Reshaping a helical minibinder against a DUF6152 family protein

The binder covers a patch of strands and adjoining loops on its target, a DUF6152 family protein. The patch mixes hydrophobic and polar side chains, including two arginines, and the 71-residue minibinder meets it mostly with its second helix.

Target sequence: MLRKFLIGSALVAGAIVSLAQPALAHHSFAMFDMKKNIKLKGTVRQFQWTNPHVFIELLVRDPSGKMVNWSIEAGAPNILTRQGWKRSIFTPGEQLEIELHPLRSGAPGGAIVSVRKADGTLING

Starting binder: LKKVIMLIDAIILLPIKLTQYAIAKRKKAANPGPNEPLDREIRVLYAEIAFLKTAVKEDIPSIIKDIKEAQ

Every structure and outcome here comes from computer modelling, with nothing measured at the bench. Each round mutates the best binder so far, called the reference.

Does changing phenylalanine 51 to arginine undermine the reference's hold on the target? Prediction: yes, severely. Phe51, on the second helix, rests against the target's Thr43, Leu59, Val60, Arg61 and Met67. Arginine has no reliable placement, probably because it brings positive charge to a largely greasy spot beside the target's Arg61.

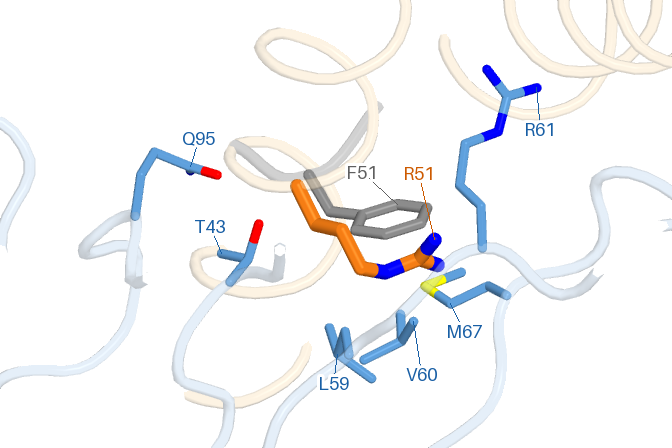
Phenylalanine 51 to arginine, overlaid on the reference pose near Thr43, Leu59, Val60, Arg61 and Met67, with the old side chain gray, the new orange and target residues blue. Here and below, any dashes link polar atoms that lie close in one sampled model; the text counts only contacts that most of the models share.

Is the binder worse after changing threonine 54 to lysine? Prediction: yes, it binds less well. Thr54 touches and hydrogen-bonds to the target's Gln95. With lysine the pose is uncertain, and a long, charged chain may suit that close contact poorly.

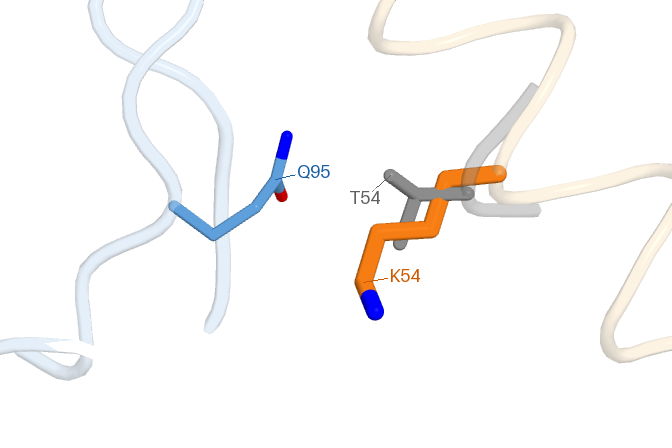
Threonine 54 to lysine, with the target's Gln95.

Does binding go down with aspartate 59 to tryptophan? Prediction: yes, it drops. Asp59 forms a salt bridge with the target's Arg61, which a neutral ring cannot reproduce. The model finds no dependable arrangement for this mutant.

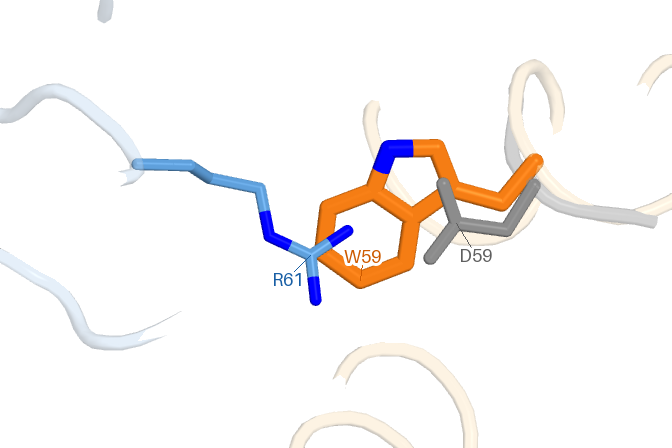
Aspartate 59 to tryptophan, overlaid on the reference pose by the target's Arg61.

True or false: phenylalanine 51 to valine strengthens binding. Prediction: false; it becomes much weaker. The complex is no longer well defined. Valine is hydrophobic, but probably too short to span the target surface from Thr43 to Met67.

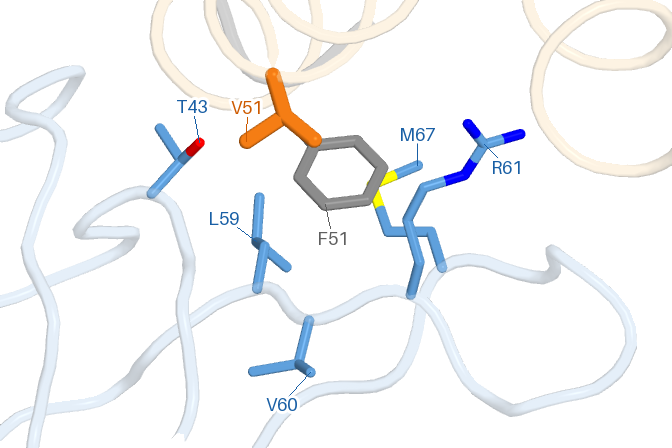
Phenylalanine 51 to valine, overlaid on the reference pose near the target's Thr43, Leu59, Val60, Arg61 and Met67.

Does phenylalanine 51 to leucine undercut the reference? Prediction: yes, though less than valine or arginine does. The pose is again uncertain. Leucine keeps more hydrophobic bulk than valine, but the site seems to prefer a broad, flat ring.

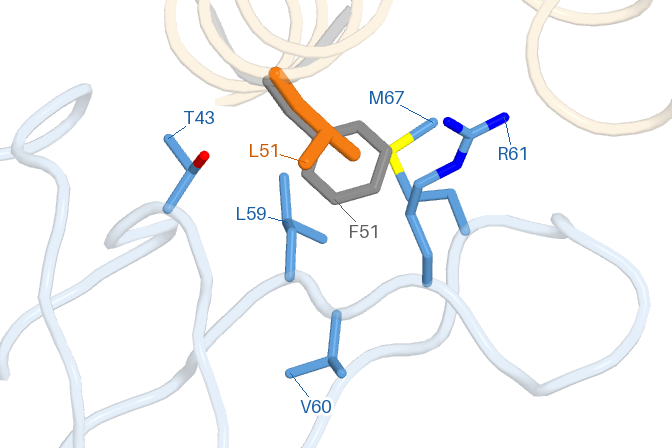
Phenylalanine 51 to leucine, overlaid on the reference pose near the target's Thr43, Leu59, Val60, Arg61 and Met67.

Is the binder worse with both alanine 10 to leucine and threonine 54 to isoleucine? Prediction: no, it binds far better, and this becomes the reference. On the first helix, Leu10 grazes the target's Arg61, where alanine had no steady contact. Ile54 still leans on the target's Gln95, without the hydrogen bond. The binder's Met6 leaves the target's Arg61 and Gly65, and its Ala50 loosens from Gly93. Added hydrophobic surface may explain the gain, but neither mutation can be credited alone.

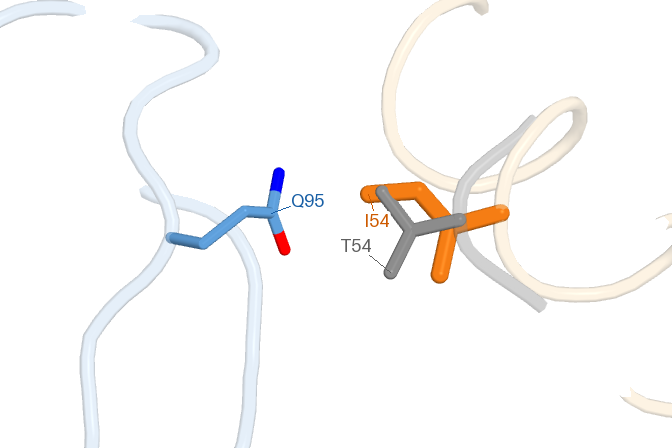
Threonine 54 to isoleucine, with the target's Gln95.

Does binding fall after changing alanine 55 to glutamate? Prediction: yes, steeply. Ala55 sits against the target's Arg61. An opposite charge might look attractive there, yet no reliable pose emerges, suggesting too little room for the longer chain.

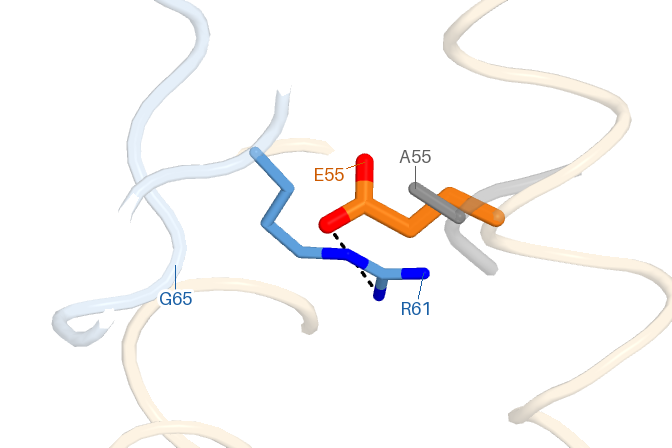
Alanine 55 to glutamate, with the target's Arg61 and Gly65.

True or false: tyrosine 46 to phenylalanine plus alanine 55 to glutamate strengthens binding. Prediction: false; it weakens greatly. Tyr46 lies against the target's Pro92 and Gly93, and the double mutant cannot be placed with confidence. Glu55 is already very damaging alone, so this says little about removing the tyrosine's hydroxyl.

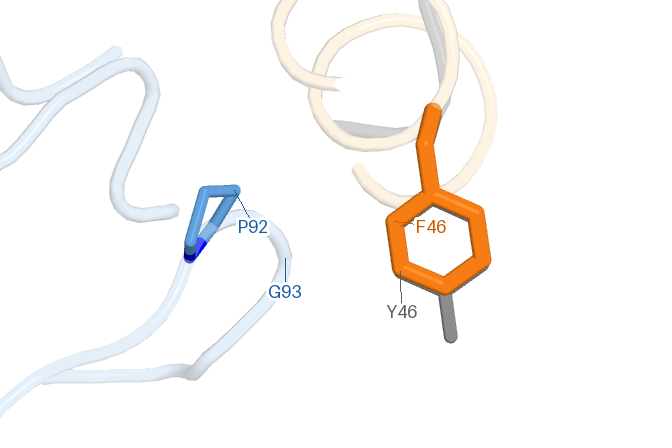
Tyrosine 46 to phenylalanine, with the target's Pro92 and Gly93.

Do arginine 43 to phenylalanine and glutamate 58 to tyrosine together undermine the reference? Prediction: yes, badly. The binder's Arg43 rests on the target's Pro92, while Glu58 has no steady partner at this stage. Swapping both charges for rings leaves the pose unresolved, and either change could be responsible.

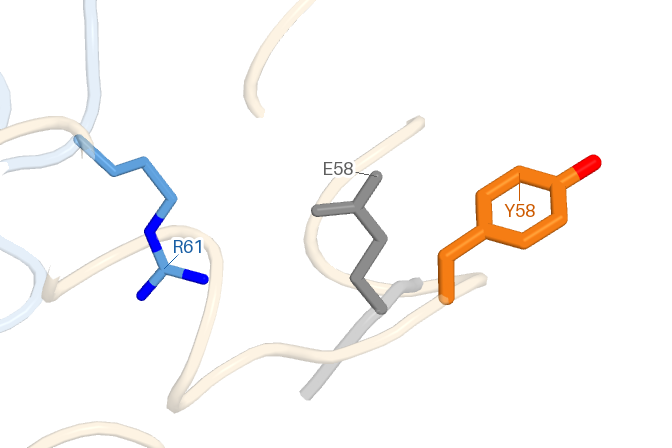
Glutamate 58 to tyrosine, overlaid on the reference pose by the target's Arg61.

Does methionine 6 to valine make a poorer binder? Prediction: no, a better one, which takes over as the reference. Met6 touches the target's Ser64, whereas Val6 meets Gly65 and Lys66. The binder's Arg40 also gains contact with the target's Gln46. A compact side chain may let the first helix settle more comfortably against this edge.

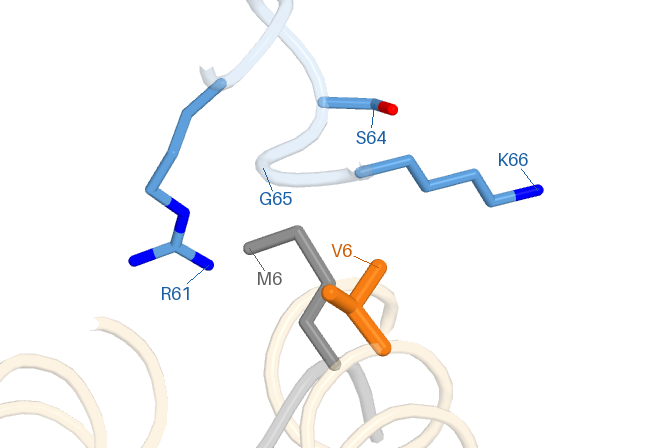
Methionine 6 to valine, with the target's Arg61, Ser64, Gly65 and Lys66.

Does binding decline with valine 44 to alanine and glutamate 58 to leucine? Prediction: yes, sharply. The binder's Val44 lies against the target's Arg45, and Glu58 now forms a salt bridge with the target's Arg61. The mutant lacks a trustworthy pose. Lost packing, lost charge or both could be the cause.

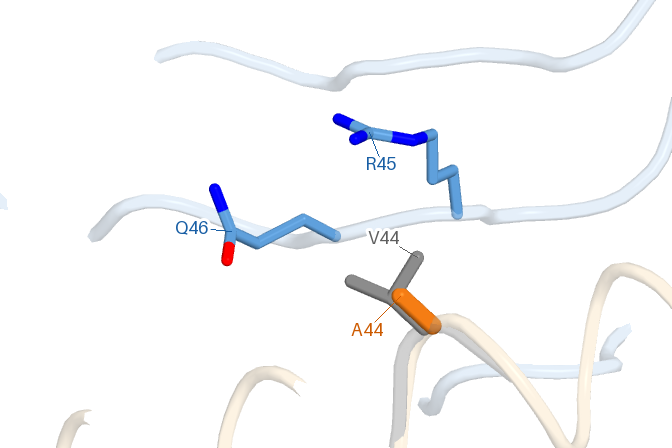
Valine 44 to alanine, overlaid on the reference pose by the target's Arg45 and Gln46.

True or false: alanine 47 to methionine with glutamate 48 to aspartate improves binding. Prediction: false; it is far weaker. Ala47 fits against the target's Arg45 and Pro92, and Glu48 lies along Leu59 and Met67. The new arrangement is uncertain. Methionine may crowd its spot, or aspartate may offer too little carbon chain for packing.

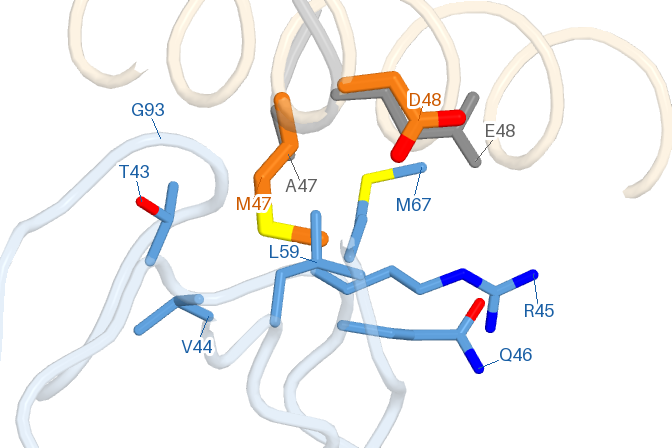
Alanine 47 to methionine and glutamate 48 to aspartate, overlaid on the reference pose near the target's Arg45, Leu59 and Met67.

Does alanine 50 to valine erode what the reference does well? Prediction: no, it builds on it and is carried forward. Ala50 only brushes the target's Thr43 and Gly93, while Val50 sits properly against Thr43, probably filling a small gap. The binder's Val44 also picks up the target's Gln46.

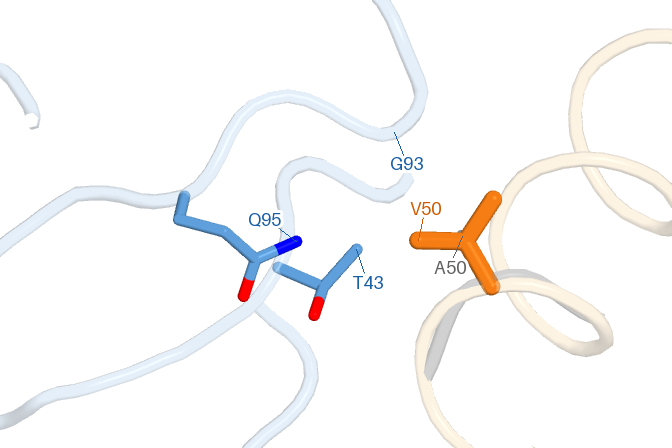
Alanine 50 to valine, with the target's Thr43, Gly93 and Gln95.

Is the binder worse after serine 62 to glutamate? Prediction: no, it binds about the same, so the reference stays. Neither side chain holds a steady contact with the target. The binder's Val44 slips off the target's Gln46 at no evident cost.

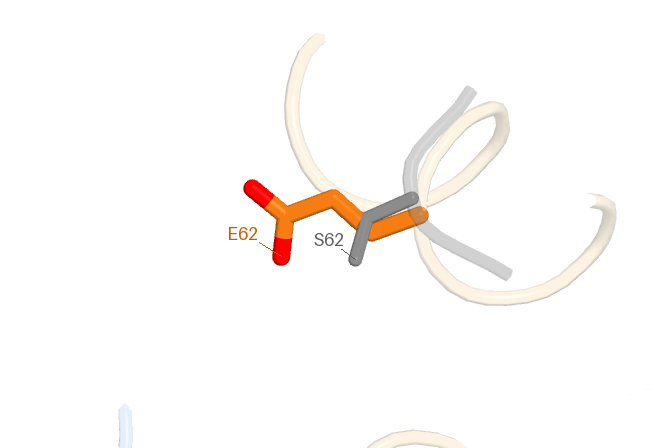
Serine 62 to glutamate, with no target residue close enough to draw.

Does binding go down with proline 15 to isoleucine? Prediction: no, it goes up, making this the reference. Neither residue steadily touches the target, though the binder's Leu52 gains contact with the target's Met67. Proline disrupts helical hydrogen bonding, so replacing it may steady the first helix and help indirectly.

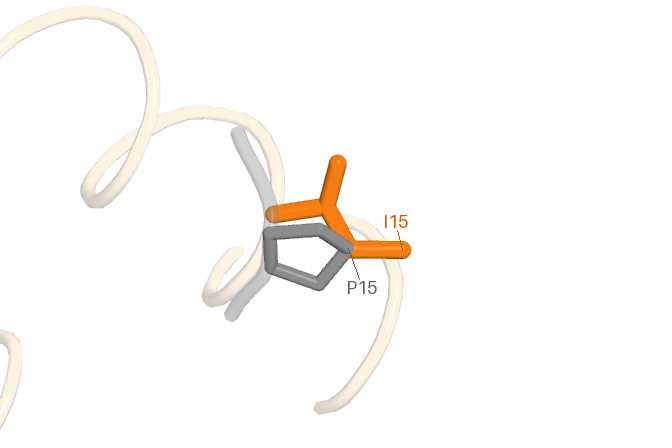
Proline 15 to isoleucine, with no target residue near enough to show.

True or false: valine 44 to isoleucine plus valine 50 to isoleucine strengthens binding. Prediction: false; it is essentially unchanged, and the reference stands. Ile44 keeps the contact with the target's Arg45. Ile50 only skims the target's Thr43, Gly93 and Gln95, where valine rested on Thr43, and the binder's Arg40 loses the target's Gln46. The extra bulk seems tolerated but unrewarded.

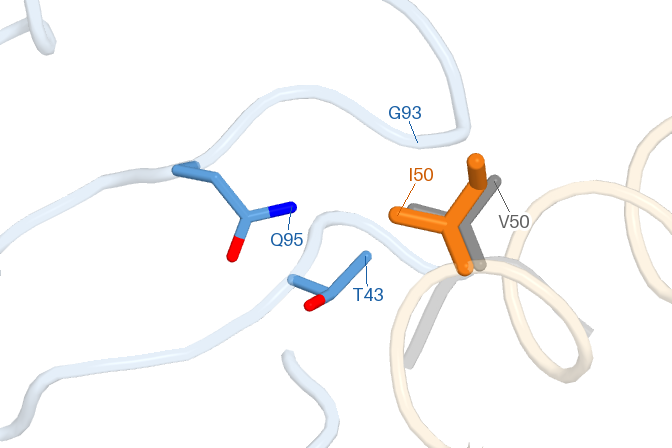
Valine 50 to isoleucine, with the target's Thr43, Gly93 and Gln95.

Does aspartate 59 to tyrosine undermine the reference? Prediction: yes, heavily. The salt bridge to the target's Arg61 gives way to a hydrogen bond with the backbone of its Ser64. The binder's Arg40 and Ala47 also lose the target's Gln46 and Arg45, respectively. As with tryptophan, a ring appears a poor substitute for this negative charge.

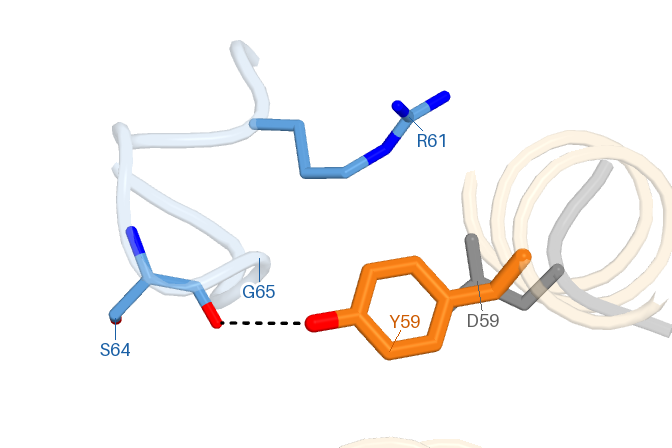
Aspartate 59 to tyrosine, with the target's Arg61, Ser64 and Gly65.

Is the binder worse with aspartate 9 to lysine and valine 44 to glutamate? Prediction: yes, far worse. Asp9 lightly touches the target's Lys66, and Val44 packs against the target's Arg45. No convincing pose remains. Lys9 may repel its like-charged neighbour, or Glu44 may sacrifice hydrophobic packing, but the effects cannot be separated.

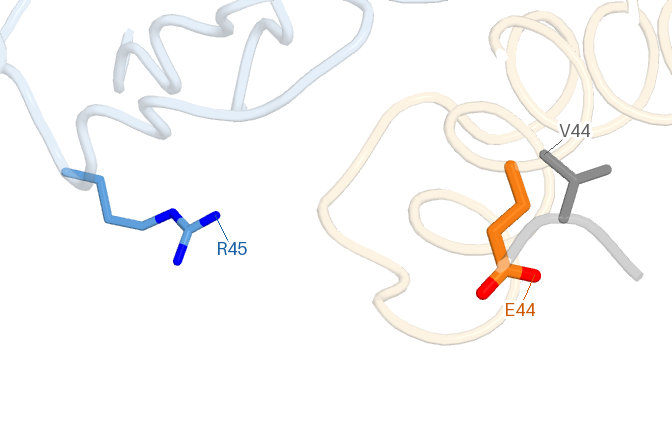
Valine 44 to glutamate, with the target's Arg45.

Does binding drop after alanine 55 to arginine? Prediction: yes, by a lot. Arg55 still contacts the target's Arg61, but puts two positive charges close together. The binder's Glu58 loses its salt bridge to that arginine, and Leu52 leaves the target's Met67. Since glutamate also fares badly here, size probably matters beyond any repulsion.

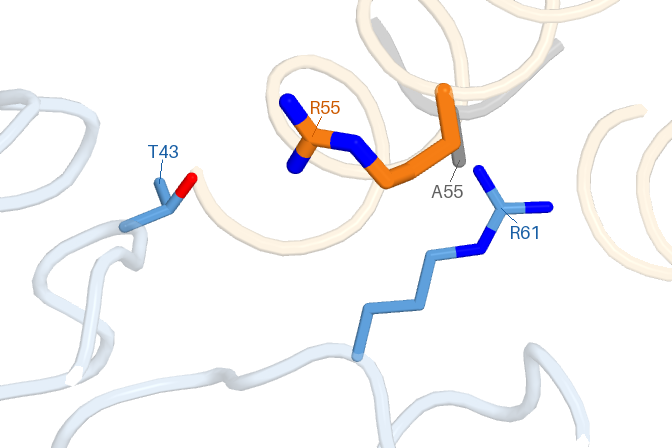
Alanine 55 to arginine, with the target's Thr43 and Arg61.

The best design overall carries methionine 6 to valine, alanine 10 to leucine, proline 15 to isoleucine, alanine 50 to valine and threonine 54 to isoleucine. It is predicted to bind far better than the starting binder, with a confidently modelled interface.

Final binder: LKKVIVLIDLIILLIIKLTQYAIAKRKKAANPGPNEPLDREIRVLYAEIVFLKIAVKEDIPSIIKDIKEAQ

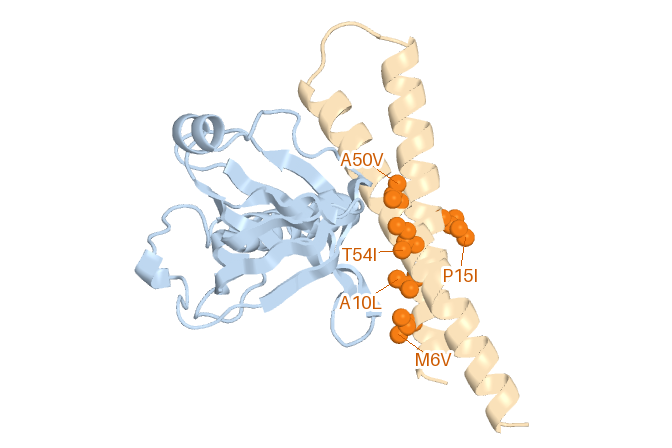
The whole final complex, with the target pale blue, the binder pale orange and side chains that differ from the start as orange spheres.

For this target, the predictions favor a binder with phenylalanine at 51, covering the target's Thr43, Leu59, Val60, Arg61 and Met67. Around the target's Arg61, they favor a small alanine at 55 and a negative charge at 59, with the binder's Glu58 supplying a second salt bridge. Branched hydrophobic residues suit binder positions 6, 44, 50 and 54, facing the target's Gly65, Arg45, Thr43 and Gln95, respectively, though the evidence at 44 and 54 rests on paired mutations. The binder's Arg43, Tyr46, Ala47 and Glu48 extend the interface and look worth keeping, but none is tested alone.

The predictions argue against smaller or charged residues at binder position 51, lysine at 54, long charged chains at 55, aromatic rings at 59 and proline at 15 in the first helix.